A surface made mostly of loops and rich in proline is awkward to grip. Proline has no backbone NH to donate a hydrogen bond, so a binder must fit against its nonpolar ring or reach nearby polar groups. This is the problem that a site on a cupin type-2 domain-containing protein from Bacteria candidate phyla poses for a nanobody.

Target sequence: MKIRVRELAQFRPDKMAKIALATTARTQLDLYCLAPGQEQKPHAHQDQDKIYFVLEGRGRVFLDGREETVDAGEAVVAPAGTTHGLVNAGTTPLLALVVVTPPPPHSA

Starting nanobody: EVQLVESGGGLVQAGESLRLSCAASGSTSGLNRMGWYRQPPGKQREGVAAIFAGDILVYAESVKGRFAISKANAKNTVYLQMNSLRPEDTAVYYCKVRRGIDDYWGQGTQVTVSS

A model of the two together, with the target as the first chain:
């Protein structure tokens, strides 16, 4: 199944947008769309790896109390048990592909 | 201390236009993330439109192409131009601004769209 990811980008005025692209038994693929100042607050999953891959813009990723700037074309891997989060601290839109494996328990 | 005064609501027929205004007063230096929210009857408050840093404009999907948000910095005023109004746009409309980490809300103005 081919997905034209950028064509599915949507932003919300009230919070970051999380757009489900694909879910299998083993993988969830989402597109995160963050307007300037929007964030996914730091959190952790004991049984799930998460990958942020920035498609457009610049993100700041939190990993276990450390912070990294992630530009378009770069990825950050948050293995199970690491505290992680993402913020758009800039003035342009941020698009990131996000892989979670295995899918979260509340995913349909 | 930021006070917000909304105006421009009212009763209109479907297809008509309204322009909402929100004037900010008080400690207005450093205002950012200006926006409009609405609460339809019996529903939770939802985002309508916002101006983010870098003058990035964001709209809810249900209002794209019909509503336009703008600001007049010299007047500390944010506007919502609402065109092609529909009965489902009926709601109390709230203005919100942010100063630092604090959000400030207006009192709300009623917009009613009859068919």
């Amino acid at each position: 199944m081919k997905i034209r990811v950028r064509e599915l980008a949507q932003f919300r005025p009230d919070k970051m947008a999380k757009i489900a692209l694909a879910t299998t038994a083993r993988t969830q693929l989402d597109l995160y769309c963050l307007a300037p100042g929007q964030e996914q607050k730091p959190h952790a999953h004991q049984d799930q790896d998460k990958i942020y891959f920035v498609l457009e813009g610049r993100g700041r990723v939190f990993l276990d109390g450390r912070e990294e700037t992630v530009d378009a074309g770069e990825a950050v891997v948050a293995p199970a048990g690491t505290t992680h989060g993402l913020v758009n601290a800039g003035t342009t839109p941020l698009l990131a592909l996000v892989v979670v494996t295995p899918p979260p328990p509340h995913s349909a | 201390e930021v006070q917000l005064v909304e105006s421009g609501g009212g009763l209109v027929q479907a297809g008509e236009s309204l322009r909402l205004s929100c004037a900010a007063s008080g400690s207005t230096s450093g205002l950012n993330r200006m926006g409009w929210y609405r609460q339809p009857p019996g529903k939770q408050r939802e985002g309508v439109a916002a101006i983010f840093a870098g003058d990035i404009l964001v709209y809810a999907e249900s209002v794209k192409g019909r509503f336009a948000i703008s600001k007049a910095n010299a007047k500390n005023t944010v506007y919502l131009q609402m065109n092609s109004l529909r009965p489902e746009d009926t709601a109390v409309y709230y203005c919100k601004v942010r100063r630092g980490i604090d959000d400030y809300w207006g009192q709300g103005t009623q917009v009613t769209v009859s068919s």

All structures and effects on binding here come from computation, not experiment. Numbering is sequential along each chain, with no antibody scheme.

At the start, the binder's CDR2 residues Ala50, Phe52, Ile56 and Val58 lie against two target stretches, Phe11 to Pro13 and Ala35 to Gln38. Binder Arg33 in CDR1 hydrogen-bonds to the backbone of target Gly37, and framework Tyr37 rests on target Asp14. Each variant is made from the best design so far and compared with it, and every substitution is in the binder.

## Y59R

Q: Is predicted binding enhanced by the Y59R variant?

A: No, it is greatly diminished, and Tyr59 stays. This CDR2 tyrosine only grazes target Phe11 and Pro13, yet with arginine no reliable complex emerges. Such light contacts hardly explain the loss; the ring may help support the binder's own structure.

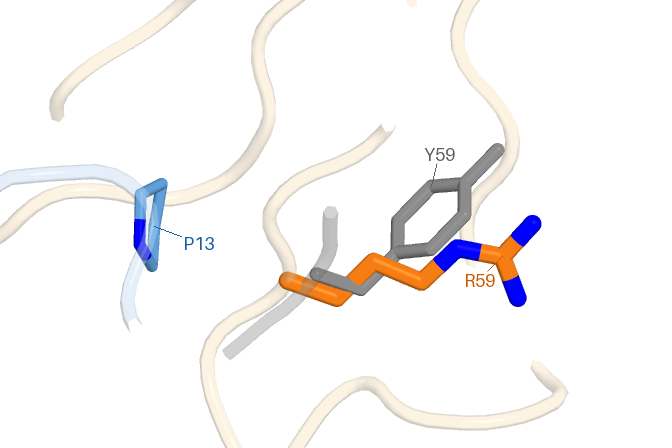
Y59R near target Pro13, overlaid on the earlier pose, with the old side chain gray, the new one orange and target residues blue. Here and below, any dashes link polar atoms that lie close in one sampled model; the text follows the consensus of the predictions, so the two can differ.

## I56V

Q: Is I56V expected to make the binder stick better to the target?

A: Yes, predicted binding improves, and this becomes the best design so far. Ile56 in CDR2 rests on target Pro36, whereas valine meets both Pro36 and Pro93. Being one carbon smaller, it may settle more comfortably against the two rings.

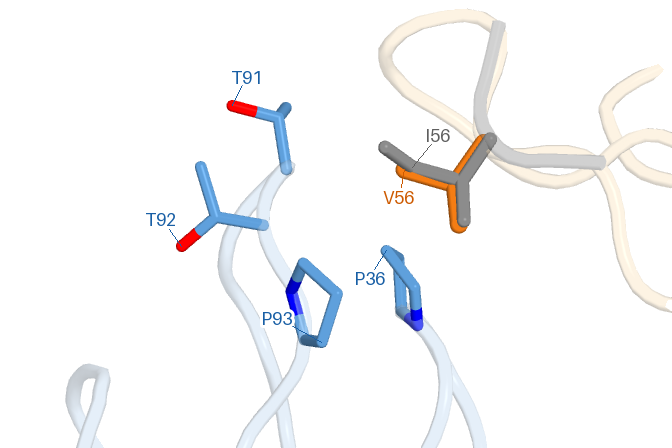
I56V with target Pro36, Thr91, Thr92 and Pro93.

## A50Y

Q: Does the A50Y variant retain less predicted affinity than the best design so far?

A: Yes, far less, so it is dropped. The methyl group of Ala50 sits directly against target Pro13. With tyrosine the binder finds no dependable placement, probably because a large ring cannot fit where the chains approach so closely.

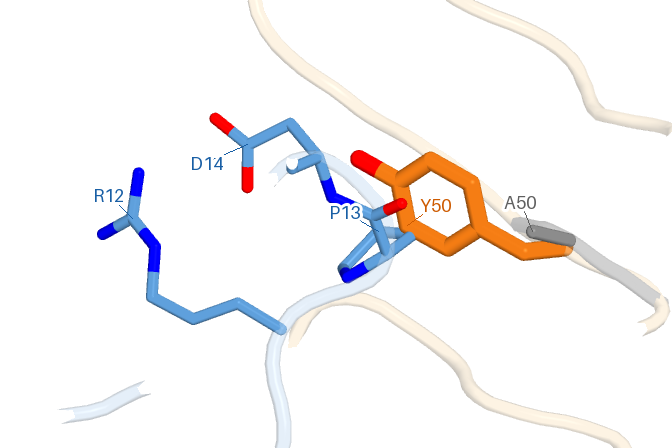
A50Y overlaid on the earlier pose, with target Arg12, Pro13 and Asp14.

## R33S/G54E

Q: Is modelled binding enhanced by R33S/G54E?

A: No, it falls sharply, and neither substitution is kept. Serine is probably too short to reproduce the hydrogen bond from Arg33 to target Gly37, while glutamate adds bulk and charge where CDR2 Gly54 skims target Thr91. The complex is left uncertain, and either change could be responsible.

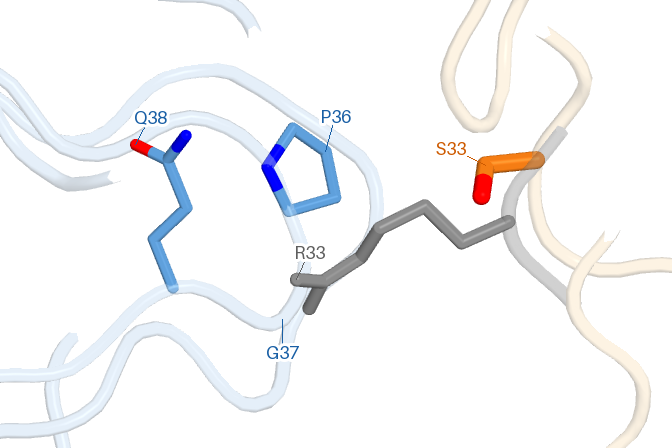
R33S with target Pro36, Gly37 and Gln38.

## F52W/A53M/G54A

Q: Should F52W/A53M/G54A make the binder stick better?

A: No, predicted binding is much worse, and the variant is discarded. Phe52 spans target Pro13, Ala35, Pro36 and Gln38, while Ala53 and Gly54 lightly touch the region around target Thr91. Enlarging three consecutive residues may overcrowd the loop, though no trustworthy pose shows where.

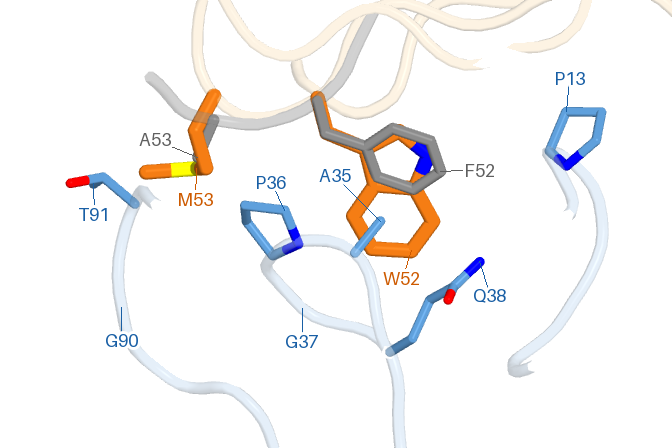
F52W and A53M overlaid on the earlier pose, near target Pro13, Pro36, Gln38 and Thr91.

## A53I

Q: Does A53I retain less computed affinity than the best design so far?

A: Yes, it retains less, so Ala53 remains. Alanine brushes target Pro36, Gly90 and Thr91, and isoleucine presses more firmly on Thr91. That contact brings no net gain, perhaps because a branched side chain disturbs the fit of the surrounding loop.

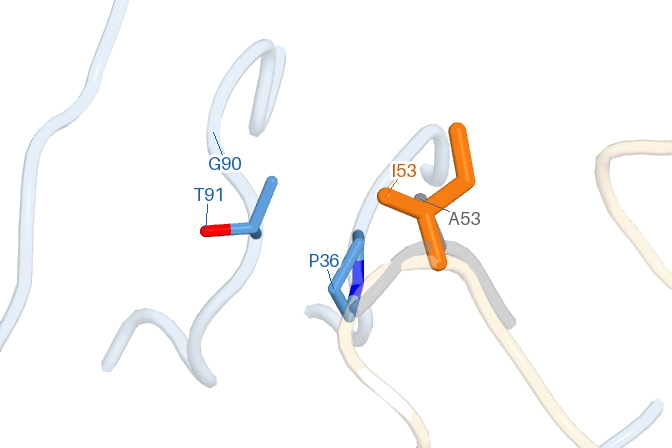
A53I with target Pro36, Gly90 and Thr91.

## R33K/A53K/V58G

Q: Is predicted binding enhanced by R33K/A53K/V58G?

A: No, it is severely diminished, with no credible pose, and the variant is set aside. Lysine keeps the charge of Arg33 but not its hydrogen-bonding geometry, and a second lysine adds charge near target Thr91. Glycine removes the side chain that covers target Phe11, Arg12 and Pro13. Any of these could contribute.

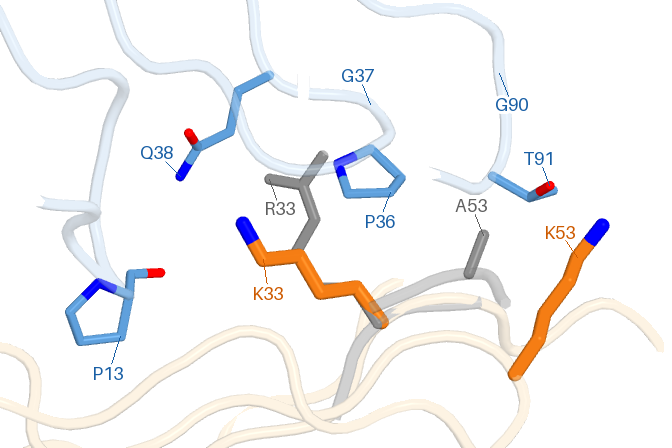
R33K and A53K overlaid on the earlier pose, near target Pro36, Gly37 and Thr91.

## R33Q/F52Q/G54Y

Q: Does R33Q/F52Q/G54Y tighten the modelled grip on the target?

A: No, it weakens it greatly, and nothing is carried forward. The variant replaces the arginine that bonds to target Gly37, swaps the ring lying on target Pro13 and Pro36 for a polar amide, and adds bulk beside target Thr91. No placement is convincing, and the three effects cannot be separated.

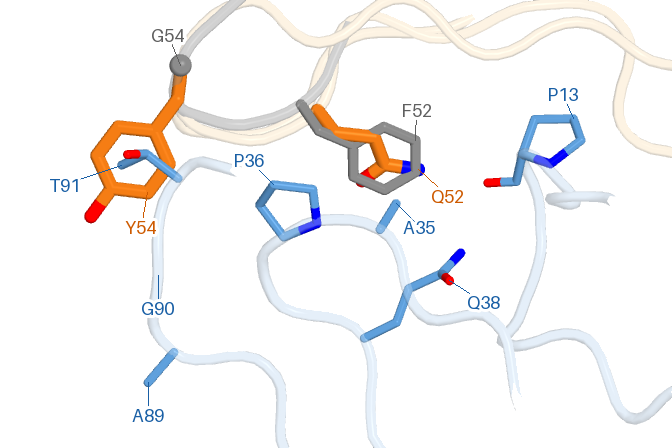
F52Q and G54Y overlaid on the earlier pose, near target Pro13, Pro36 and Thr91.

## F52Y/V58Q

Q: Does F52Y/V58Q retain less predicted affinity than the best design so far?

A: Yes, much less, so it is dropped. Phe52 and Val58 both meet target Pro13 with nonpolar side chains, and both replacements introduce polar groups. Burying these without hydrogen-bond partners would be costly, which may be why no reliable complex forms.

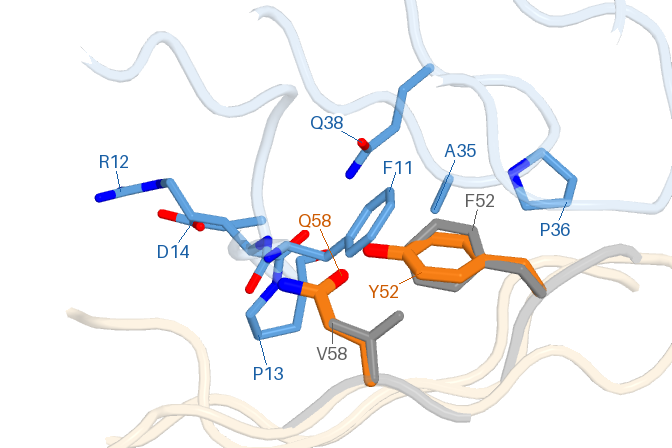
F52Y and V58Q overlaid on the earlier pose, near target Phe11, Arg12, Pro13 and Pro36.

## R33G/V58I

Q: Is computed binding enhanced by R33G/V58I?

A: No, it is strongly diminished, and the pair is not kept. Ile58 meets target Phe11, Arg12 and Pro13 just as valine does. Gly33, however, loses the hydrogen bond to target Gly37, and binder Glu61 loses contact with target Gln10. A more flexible CDR1 or a poorer fit at position 58 could each play a part.

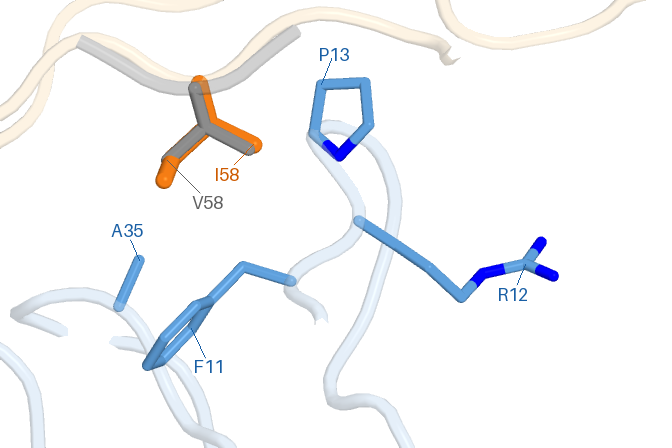
V58I with target Phe11, Arg12, Pro13 and Ala35.

## G54T

Q: Is G54T predicted to help the binder stick?

A: No, modelled binding becomes far worse, and Gly54 stays. Glycine makes only glancing contact with target Thr91, yet threonine alone leaves the complex unresolved. The loop may need a backbone shape that comes easily to glycine and poorly to a β-branched residue.

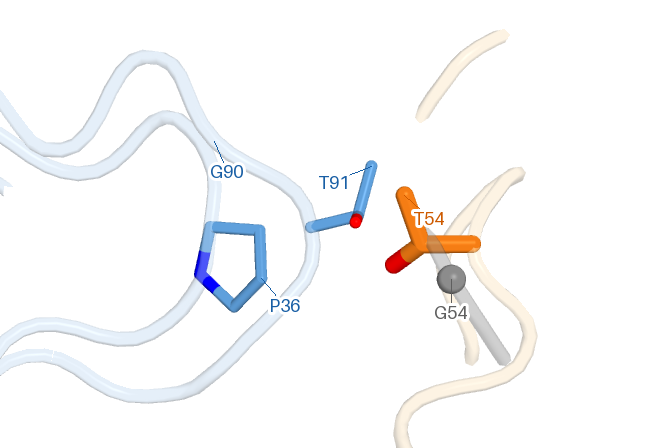
G54T overlaid on the earlier pose, with target Pro36, Gly90 and Thr91.

## R33Q/V56M

Q: Does R33Q/V56M retain less predicted affinity than the best design so far?

A: No, it holds more and becomes the new best. Where Val56 meets target Pro36 and Pro93, the longer, flexible methionine reaches Phe11, Ala35 and Pro93. Binder Ala53 also settles onto target Pro36 and Thr91. Meanwhile Gln33 makes no lasting contact, so the bond to target Gly37 is gone, as is the contact between binder Glu61 and target Gln10. Better nonpolar packing plausibly outweighs these losses, although neither substitution is tested alone.

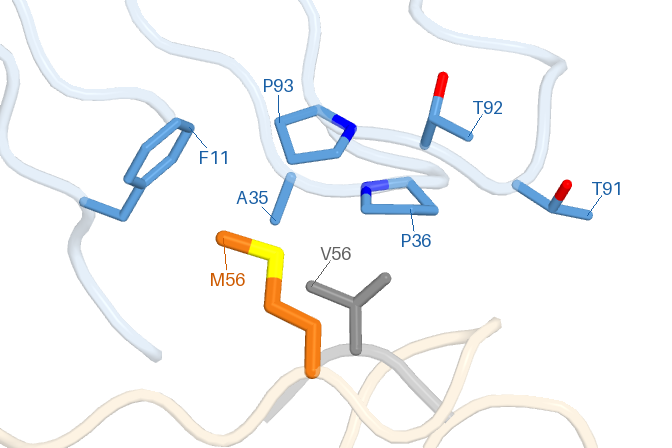
V56M with target Phe11, Ala35, Pro36 and Pro93.

## Q33S/G54Y

Q: Is modelled binding enhanced by Q33S/G54Y?

A: No, it drops steeply, and the variant is discarded. Gln33 has no stable target contact to lose, while tyrosine puts a large ring beside target Thr91. No dependable pose results. The earlier G54T outcome casts suspicion on position 54, but serine may contribute too.

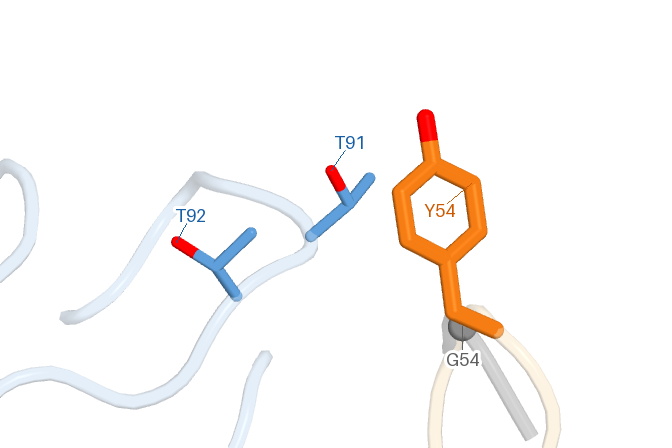
G54Y with target Thr91 and Thr92.

## A50R/F52Y/V58W

Q: Would A50R/F52Y/V58W be expected to make the binder stick better?

A: No, predicted binding is much worse, so all three are dropped. Ala50, Phe52 and Val58 together surround target Pro13, and each replacement is larger. Crowding around that proline is a likely reason why the binder cannot be placed with confidence.

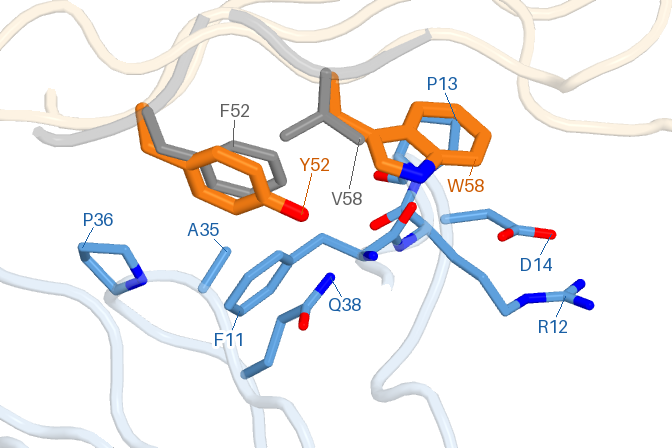
F52Y and V58W overlaid on the earlier pose, near target Phe11, Arg12, Pro13 and Pro36.

## A50T/I101E/D102K

Q: Does A50T/I101E/D102K retain less computed affinity than the best design so far?

A: No, it holds more, and all three substitutions carry forward. Thr50 keeps alanine's contact with target Pro13 and adds a hydrogen bond to its backbone, where the carbonyl can accept one from a hydroxyl. CDR3 positions 101 and 102 make no persistent target contact before or after. Threonine is thus the likeliest source of the gain, but an indirect effect of the charge changes remains possible.

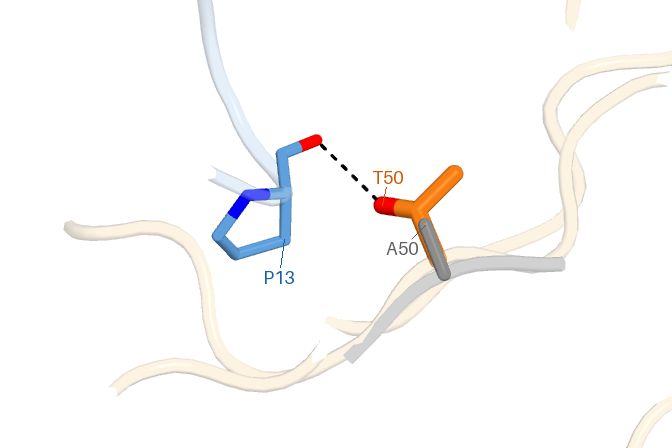
A50T with target Pro13.

## F52L

Q: Is predicted binding enhanced by F52L?

A: No, it is greatly diminished, and Phe52 stays. Leucine is also hydrophobic, but with it no credible complex appears. The broad, flat face of phenylalanine seems necessary to span target Pro13, Ala35, Pro36 and Gln38, consistent with the way aromatic rings stack on prolines.

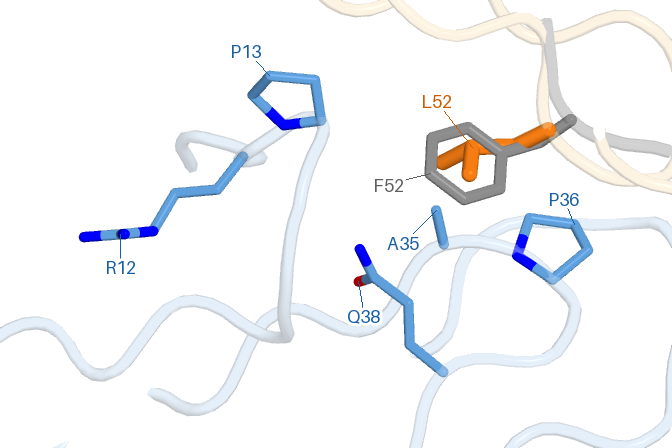
F52L overlaid on the earlier pose, with target Pro13, Ala35, Pro36 and Gln38.

## G54L/V58F

Q: Does G54L/V58F give the binder a firmer predicted hold?

A: No, a far weaker one, and the pair is dropped. Leucine adds bulk near target Thr91, and phenylalanine puts a ring where compact Val58 fits against target Phe11, Arg12 and Pro13. The pose becomes uncertain, possibly through crowding at either place.

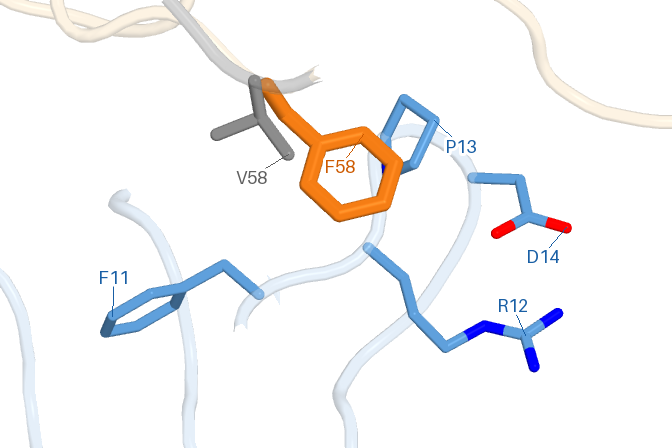
V58F overlaid on the earlier pose, with target Phe11, Arg12, Pro13 and Asp14.

## F52T

Q: Does F52T retain less modelled affinity than the best design so far?

A: Yes, far less, so it is not kept. Threonine is small and partly polar, and presumably cannot bridge target Pro13 and Pro36 as phenylalanine does. As with leucine, losing the ring leaves no reliable pose.

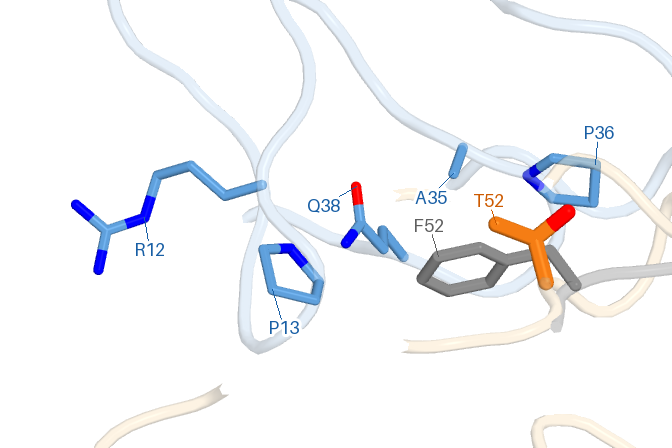
F52T overlaid on the earlier pose, with target Pro13, Ala35, Pro36 and Gln38.

## G54L

Q: Is computed binding enhanced by G54L alone?

A: No, it is diminished, and Gly54 remains. Leucine turns a faint touch on target Thr91 into real packing, but the loss of glycine's backbone freedom may cost more. The decline is milder than with G54L/V58F, suggesting that Phe58 does additional harm in that pair.

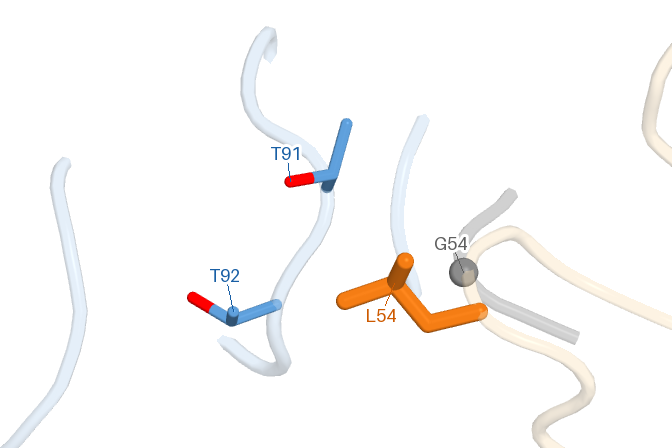
G54L with target Thr91 and Thr92.

## What this target wants

The best design overall differs from the start by R33Q/A50T/I56M/I101E/D102K. Its predicted binding is far better than the starting nanobody's, and its modelled interface is moderately confident.

Final sequence: EVQLVESGGGLVQAGESLRLSCAASGSTSGLNQMGWYRQPPGKQREGVATIFAGDMLVYAESVKGRFAISKANAKNTVYLQMNSLRPEDTAVYYCKVRRGEKDYWGQGTQVTVSS

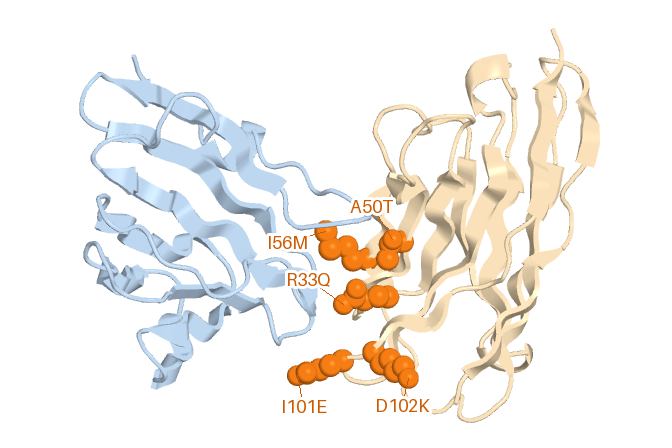
The whole final complex, with the target pale blue, the binder pale orange and side chains that differ from the start as orange spheres.

The predictions favor a closely fitted, mostly nonpolar CDR2 face. Binder position 52 calls for phenylalanine across target Pro13 and Pro36, and position 58 for compact valine against target Phe11 to Pro13. Position 50 suits a small residue, with threonine able to hydrogen-bond to the target Pro13 backbone. Position 56 accepts varied aliphatic shapes, and in the best design methionine reaches target Phe11, Ala35 and Pro93. Framework Tyr37 adds contact with target Asp14.

The models also favor keeping binder Ala53, Gly54 and Tyr59. The hydrogen bond from binder Arg33 is dispensable, at least with Gln33 and Met56 together. What to avoid, by these predictions, is bulk around target Pro13, loss of the ring at position 52, and larger side chains at 53 or 54, even when they gain contact with target Thr91.